# Mutating a minibinder against ribosomal protein eL31

How can a protein grip a surface where exposed backbone, nonpolar side chains and flexible charges lie side by side? That was the problem posed by large ribosomal subunit protein eL31 from Methanocaldococcus jannaschii. Its site combined a strand edge with a lysine-rich helix, and any polar group buried there would need a partner to replace water.

Target sequence: MEVLMMEERIYTIPLRDVINKSVRTKRAPRAIKKIKQFLKRHMKAEIVKIDNELNEKIWERGIQKPPARVRVKAVKEGNVVIATLAE

Starting 88-residue minibinder: GEEAIRELVRRVIRVGEEAGPRPAKVRYTNSRGERFLFEIEGGLVDVYQLLSRDEDDRKALMMFKLEAARNSPEIFEAVVANLVELIG

Backbone model:
Amino acid sequence: MEVLMMEERIYTIPLRDVINKSVRTKRAPRAIKKIKQFLKRHMKAEIVKIDNELNEKIWERGIQKPPARVRVKAVKEGNVVIATLAE
Amino acid sequence: GEEAIRELVRRVIRVGEEAGPRPAKVRYTNSRGERFLFEIEGGLVDVYQLLSRDEDDRKALMMFKLEAARNSPEIFEAVVANLVELIG
Repeated sequence: MEVLMMEERIYTIPLRDVINKSVRTKRAPRAIKKIKQFLKRHMKAEIVKIDNELNEKIWERGIQKPPARVRVKAVKEGNVVIATLAE
Repeated sequence: GEEAIRELVRRVIRVGEEAGPRPAKVRYTNSRGERFLFEIEGGLVDVYQLLSRDEDDRKALMMFKLEAARNSPEIFEAVVANLVELIG
């Protein structure tokens, strides 16, 4: 029997540089893409899932105005990381 | 069902391989009429639900590595299982 180990990390992910480099209509999608790629790299994830609450946080002020940073709780089980909004 | 999602993932992998370095897209509509978009670029597959006719109006669901899904039965099955939950 294998013991399944969960790895839990909290990150504050800066988004301002991606936002400043992006055309206005692509800012929210590119912010989420940075979050996914950040977690893939830092937690060596093959699959990253984005929770609805995190999506809503990035989009709450519209496509052009994602927050400059976001706190993310990332839980890894096996090859999958689930990203949720940290308080 | 699940077999339809398996066929979809196989198609995404094939499309990504055929595109090589070029970006590619695969669209899927489930039995409830919900629309999804798989964007393939840089060896990554980003999966979205499309929320309106404006395809920039989208919700991010997941991302996975194309090569991992192609080369690992374990990763392939994990992708399928999660997609059944999210878009099935």

All structures and binding outcomes here were computed, not measured.

Binder strand 4 paired with the target's edge, joining the backbones of L61, M63 and K65 to target I50, V48 and E46. Binder strand 3 faced target K36, Q37 and K40, while helix 3 covered target I47 and K49. Each mutant was made from the current lead, initially this design. Residues belong to the binder unless marked as the target's.

## L44Q and M63Y

With L44Q and M63Y installed, the design was predicted to be an inferior binder. Y63 kept the strand pairing and added a hydrogen bond to target K40, but Q44 only grazed target Q37 and K40, where leucine had packed. Neither mutation could be blamed separately.

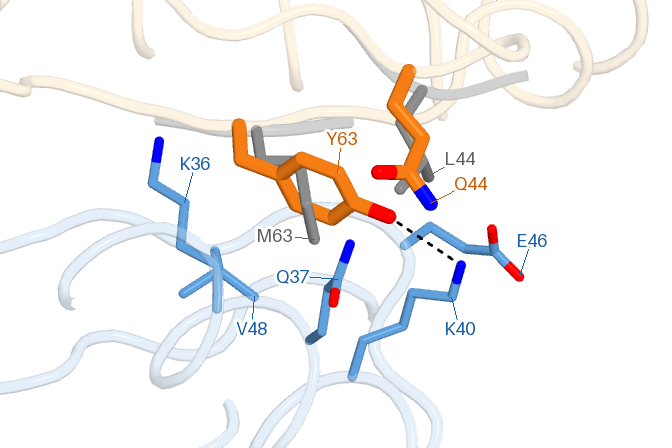
M63Y and L44Q, with old side chains gray, new ones orange, and target K36, Q37, K40, E46 and V48 blue. Here and below, any dashes link polar atoms that lie close in one sampled model; the discussion ignores those that don't recur across predictions.

## D46W and A68K

What D46W and A68K produced was far weaker predicted binding. D46 had formed a salt bridge with target K36, and A68, in helix 2, had brushed target E46. The mutant could not be placed reliably, so the loss of that charge pair was only a possible cause.

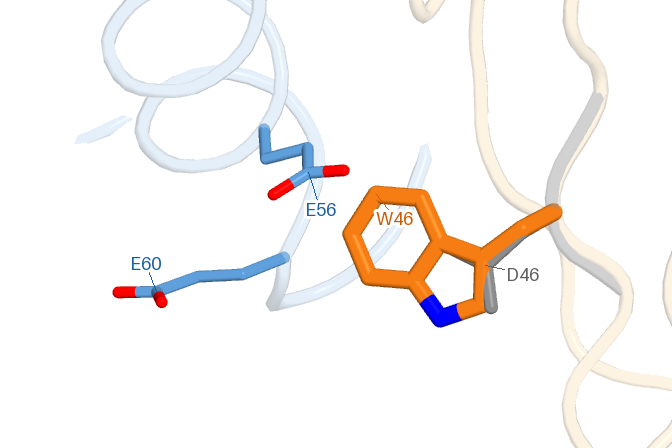
D46W near target E56 and E60, with the old binder laid onto the new pose.

## F64Y

The thing to know about F64Y was that it left the modelled interaction about the same. Either ring rested against target I47, suggesting room for a hydroxyl, although L44 lost contact with target Q37 and M63 its packing against target V48. The current lead kept phenylalanine.

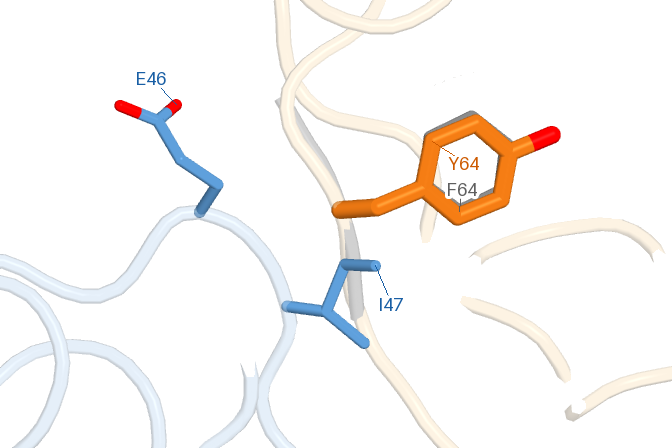
F64Y beside target E46 and I47.

## F64N

For F64N, computed binding was far lower, and no dependable bound arrangement emerged. Since tyrosine had been tolerated, the likely problem was replacing a broad ring with a small polar amide, a poor cover for nonpolar target I47.

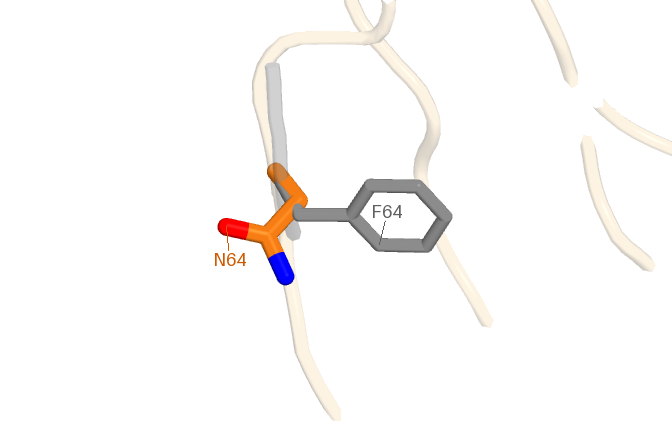
F64N, with the old binder superimposed on the new pose.

## A60S

The A60S mutant looked like a far better binder in the predictions and became the current lead. On strand 4, serine preserved alanine's packing against target I32 and its backbone hydrogen bond to target N55, while adding a hydrogen bond to target K36. The hydroxyl probably gave that lysine a partner at little cost in space.

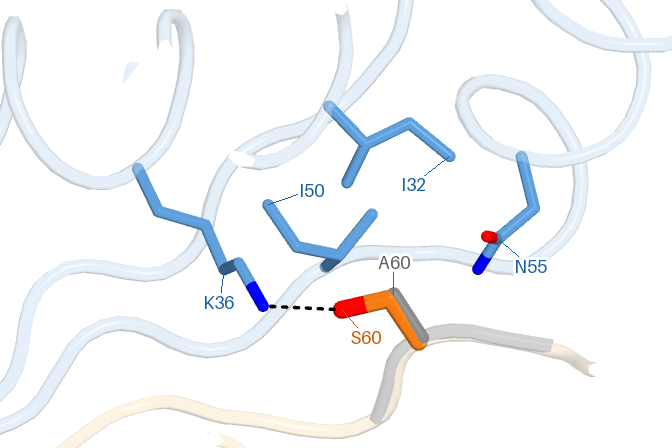
A60S among target I32, K36, I50 and N55.

## L44E and R53E

With L44E and R53E, the predicted association was about as strong as in the current lead, which stayed. E44 gained a salt bridge to target K40 and a hydrogen bond to target Q37, while loop position 53 made no lasting contact. M63 lost packing against target K36 and Q37, perhaps offsetting the gains.

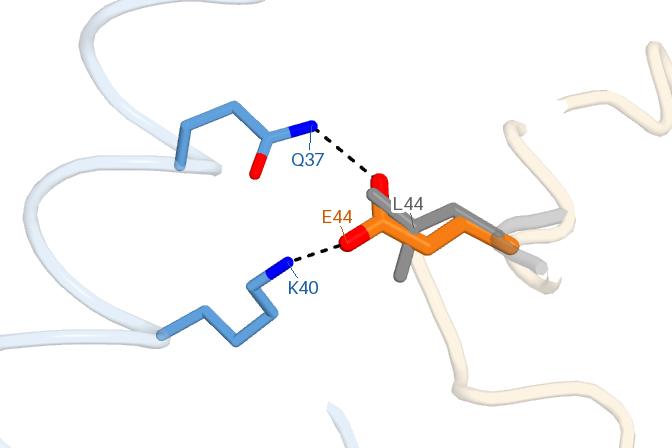
L44E beside target Q37 and K40.

## M63L

With M63L installed, the binder was expected to be inferior. Leucine kept the strand pairing and touched target K36, K40 and V48, whereas methionine had packed against target K36 and Q37. These contacts did not explain the decline, though a flexible, unbranched chain may have fitted better.

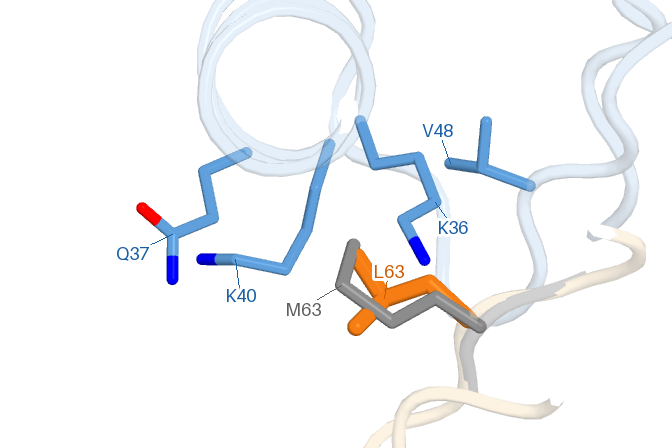
M63L among target K36, Q37, K40 and V48.

## G1S and G88Q

What G1S and G88Q produced was slightly tighter predicted binding, and both were carried forward. Neither chain end engaged the target consistently before or after, so the interface offered no explanation.

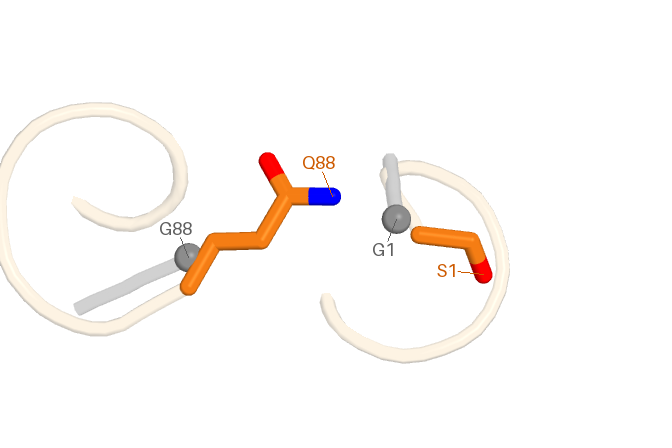
G1S and G88Q at the binder's ends.

## M62Q

The key point about M62Q was that it greatly weakened the modelled interaction. Methionine had lain against target K49, whereas glutamine lay against target I47, and N82 lost its hydrogen bond to target K49. A nonpolar neighbour may have helped to position that lysine by supporting its hydrocarbon stem.

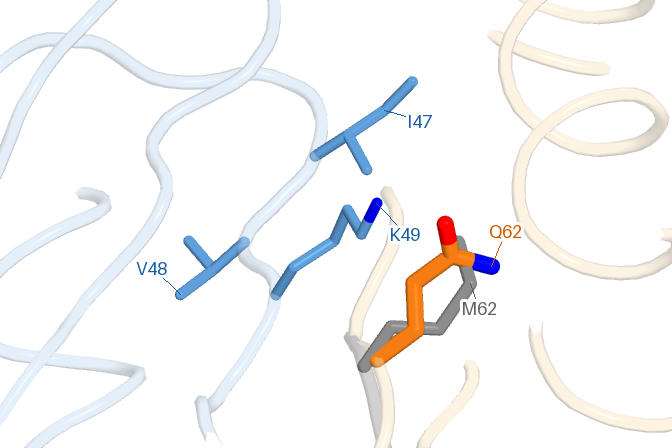
M62Q beside target I47, V48 and K49.

## L44E, R58K and E77D

For L44E, R58K and E77D together, computed binding was slightly higher, making this mutant the current lead. E44 added a salt bridge to its packing against target K40. On strand 4, K58 settled against target P29, whereas arginine had only skimmed target W59. Position 77, in helix 3, had no persistent target contact. No single mutation could take the credit.

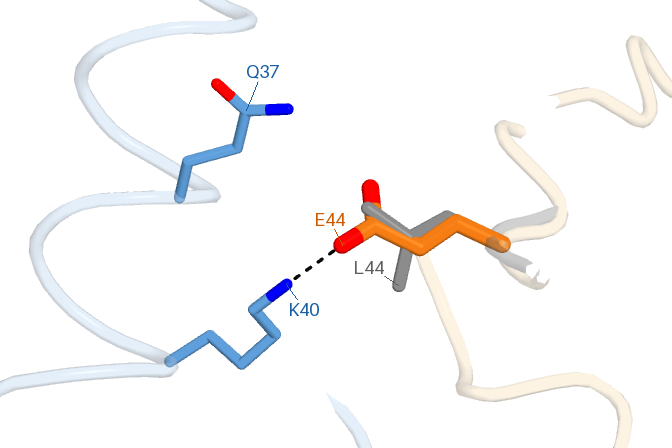
L44E with target Q37 and K40.

## K58Y, A78V and N82V

The K58Y, A78V and N82V mutant looked like a worse binder in the predictions. Y58 reached target W59 as well as P29, and V78 pressed against target I47. However, V82 could not keep asparagine's hydrogen bond to target K49, and salt bridges from E85 to target K49 and D56 to target K26 disappeared. Extra packing apparently did not repay the polar losses.

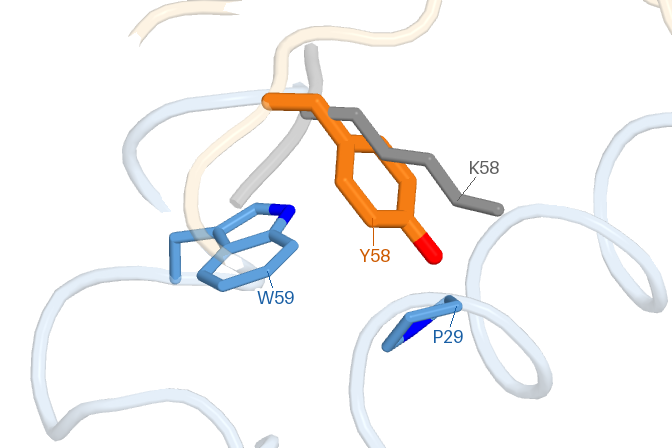
K58Y beside target P29 and W59.

## E44L

In the E44L mutant, predicted binding was about as strong as in the current lead, which kept E44. Leucine gave up the salt bridge but packed against target Q37 and K40. This reversal suggested that glutamate alone did not account for the earlier small gain.

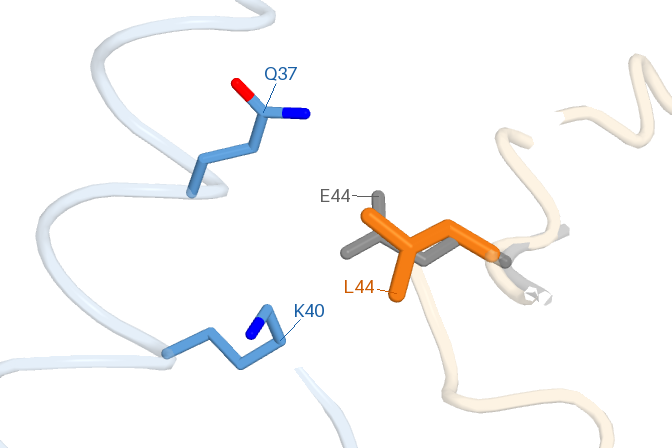
E44L next to target Q37 and K40.

## K58L and K65E

With K58L and K65E installed, the design was computed to be an inferior binder. L58 added contact with target W59, while position 65 kept its backbone pairing but switched its salt bridge from target E46 to target K40. The new acid may have competed with E44, which lost its packing against that lysine, but K58L could also have contributed.

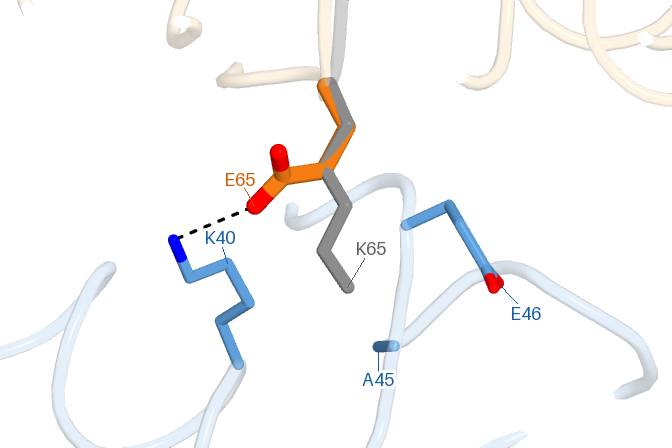
K65E near target K40, A45 and E46.

## D46Y

What D46Y produced was far weaker modelled binding. Tyrosine packed against target K33 and K36 and hydrogen-bonded to target Q37, but gave up the salt bridge to target K36. A compact negative charge seemed to suit this lysine-rich helix better than a ring, consistent with the mutant containing D46W.

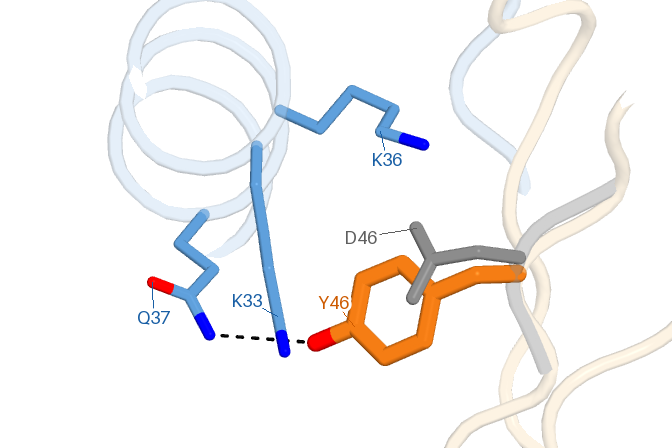
D46Y among target K33, K36 and Q37.

## A68Y

The thing to know about A68Y was that it sharply weakened the predicted interaction. Tyrosine leaned on target E46, which alanine had hardly reached, but F64 lost its packing against target I47, E44 against target K40 and D56 against target K26. The bulky ring may have nudged the binder out of position.

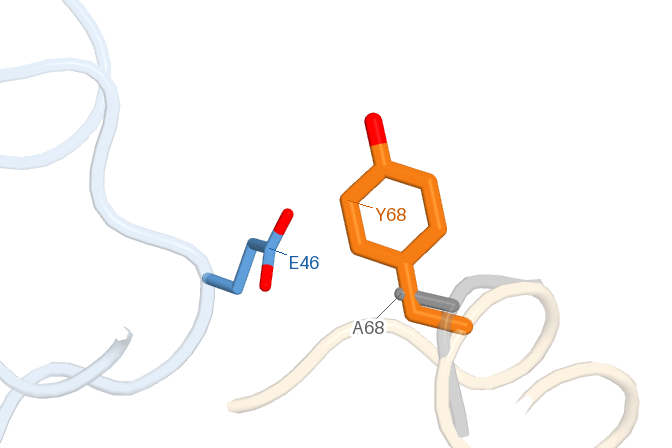
A68Y beside target E46.

## K58Y and M63W

For K58Y with M63W, expected binding was far lower. K58 had touched target P29, and M63 had nestled among target K36, K40 and V48, but the mutant's placement was too uncertain to assign contacts. Tryptophan may have overfilled that space, although its effect was not isolated.

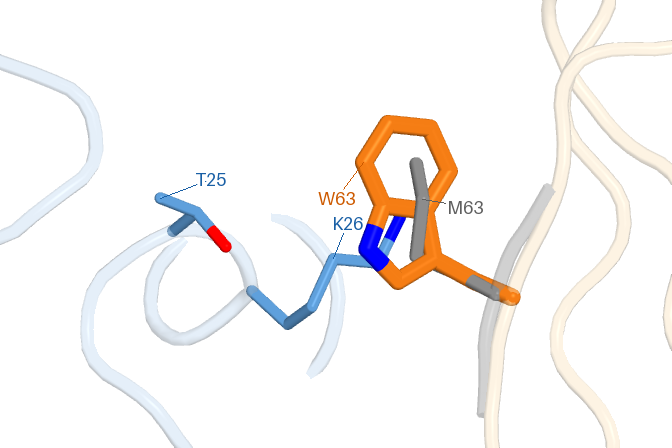
M63W near target T25 and K26, with the old binder overlaid on the new pose.

## S60A and K65D

The S60A and K65D mutant looked like a worse binder when modelled. Alanine removed the hydrogen bond to target K36, reversing a change that had helped on its own. D65 formed a salt bridge with target K40 but put negative charge near target E46, formerly the partner of K65. Both mutations plausibly contributed.

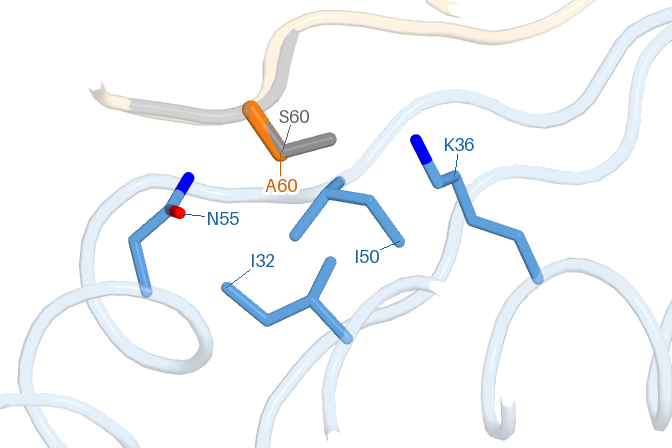
S60A among target I32, K36, I50 and N55.

## L61Y and I75Q

With L61Y and I75Q, the predicted association was far weaker than in the current lead. Y61 kept the backbone bond to target I50, while Q75 still touched target E46 but no longer target N79. K59 lost its hydrogen bond to target N52, and F64 left target I47. Either mutation could have disturbed these neighbours.

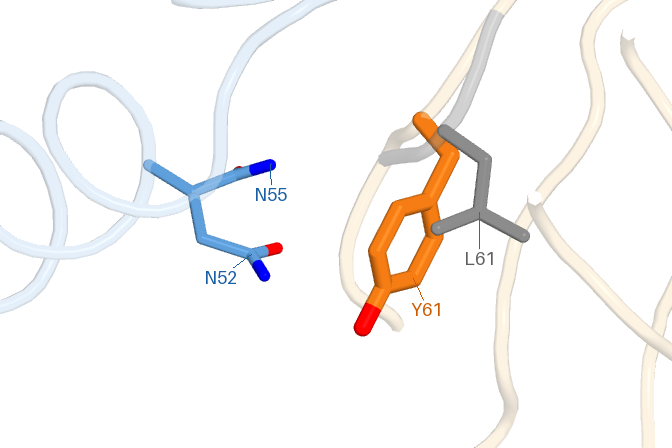
L61Y near target N52 and N55.

## What this target wants from a binder

The best design carried G1S, L44E, R58K, A60S, E77D and G88Q. It was predicted to bind far better than the start, with a confidently modelled interface.

Final sequence: SEEAIRELVRRVIRVGEEAGPRPAKVRYTNSRGERFLFEIEGGEVDVYQLLSRDEDDKKSLMMFKLEAARNSPEIFDAVVANLVELIQ

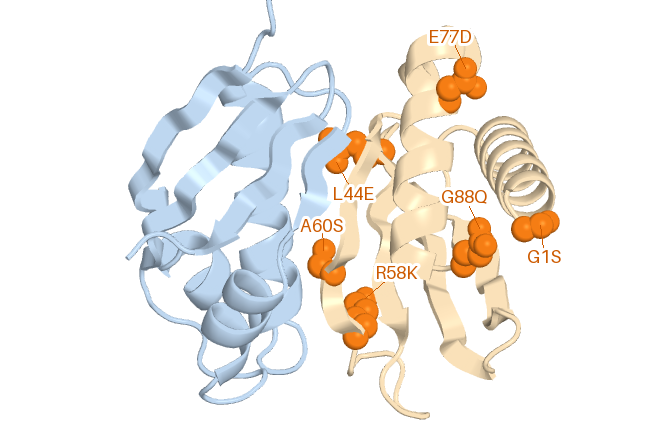
The final complex, with the target pale blue, the binder pale orange, and side chains that differ from the start as orange spheres.

The predictions favored a binder strand paired with the target's edge through positions 61, 63 and 65, together with compact polar partners for target K36. Serine at 60 gave the only large gain, and aspartate at 46 supplied the opposite charge.

Around that core, they favored methionine at 62 and 63, an aromatic ring at 64 over target I47, and a small residue at 68. Position 44 accepted leucine or glutamate. Support for keeping L61, K65, I75 and N82 was less direct, since each changed only alongside other mutations.

The predictions argued against bulky rings at 46, 68 and probably 63, against polar amides at 62 and 64, and tentatively against acids at 65. Added contacts often failed to help when they came at the cost of established ones.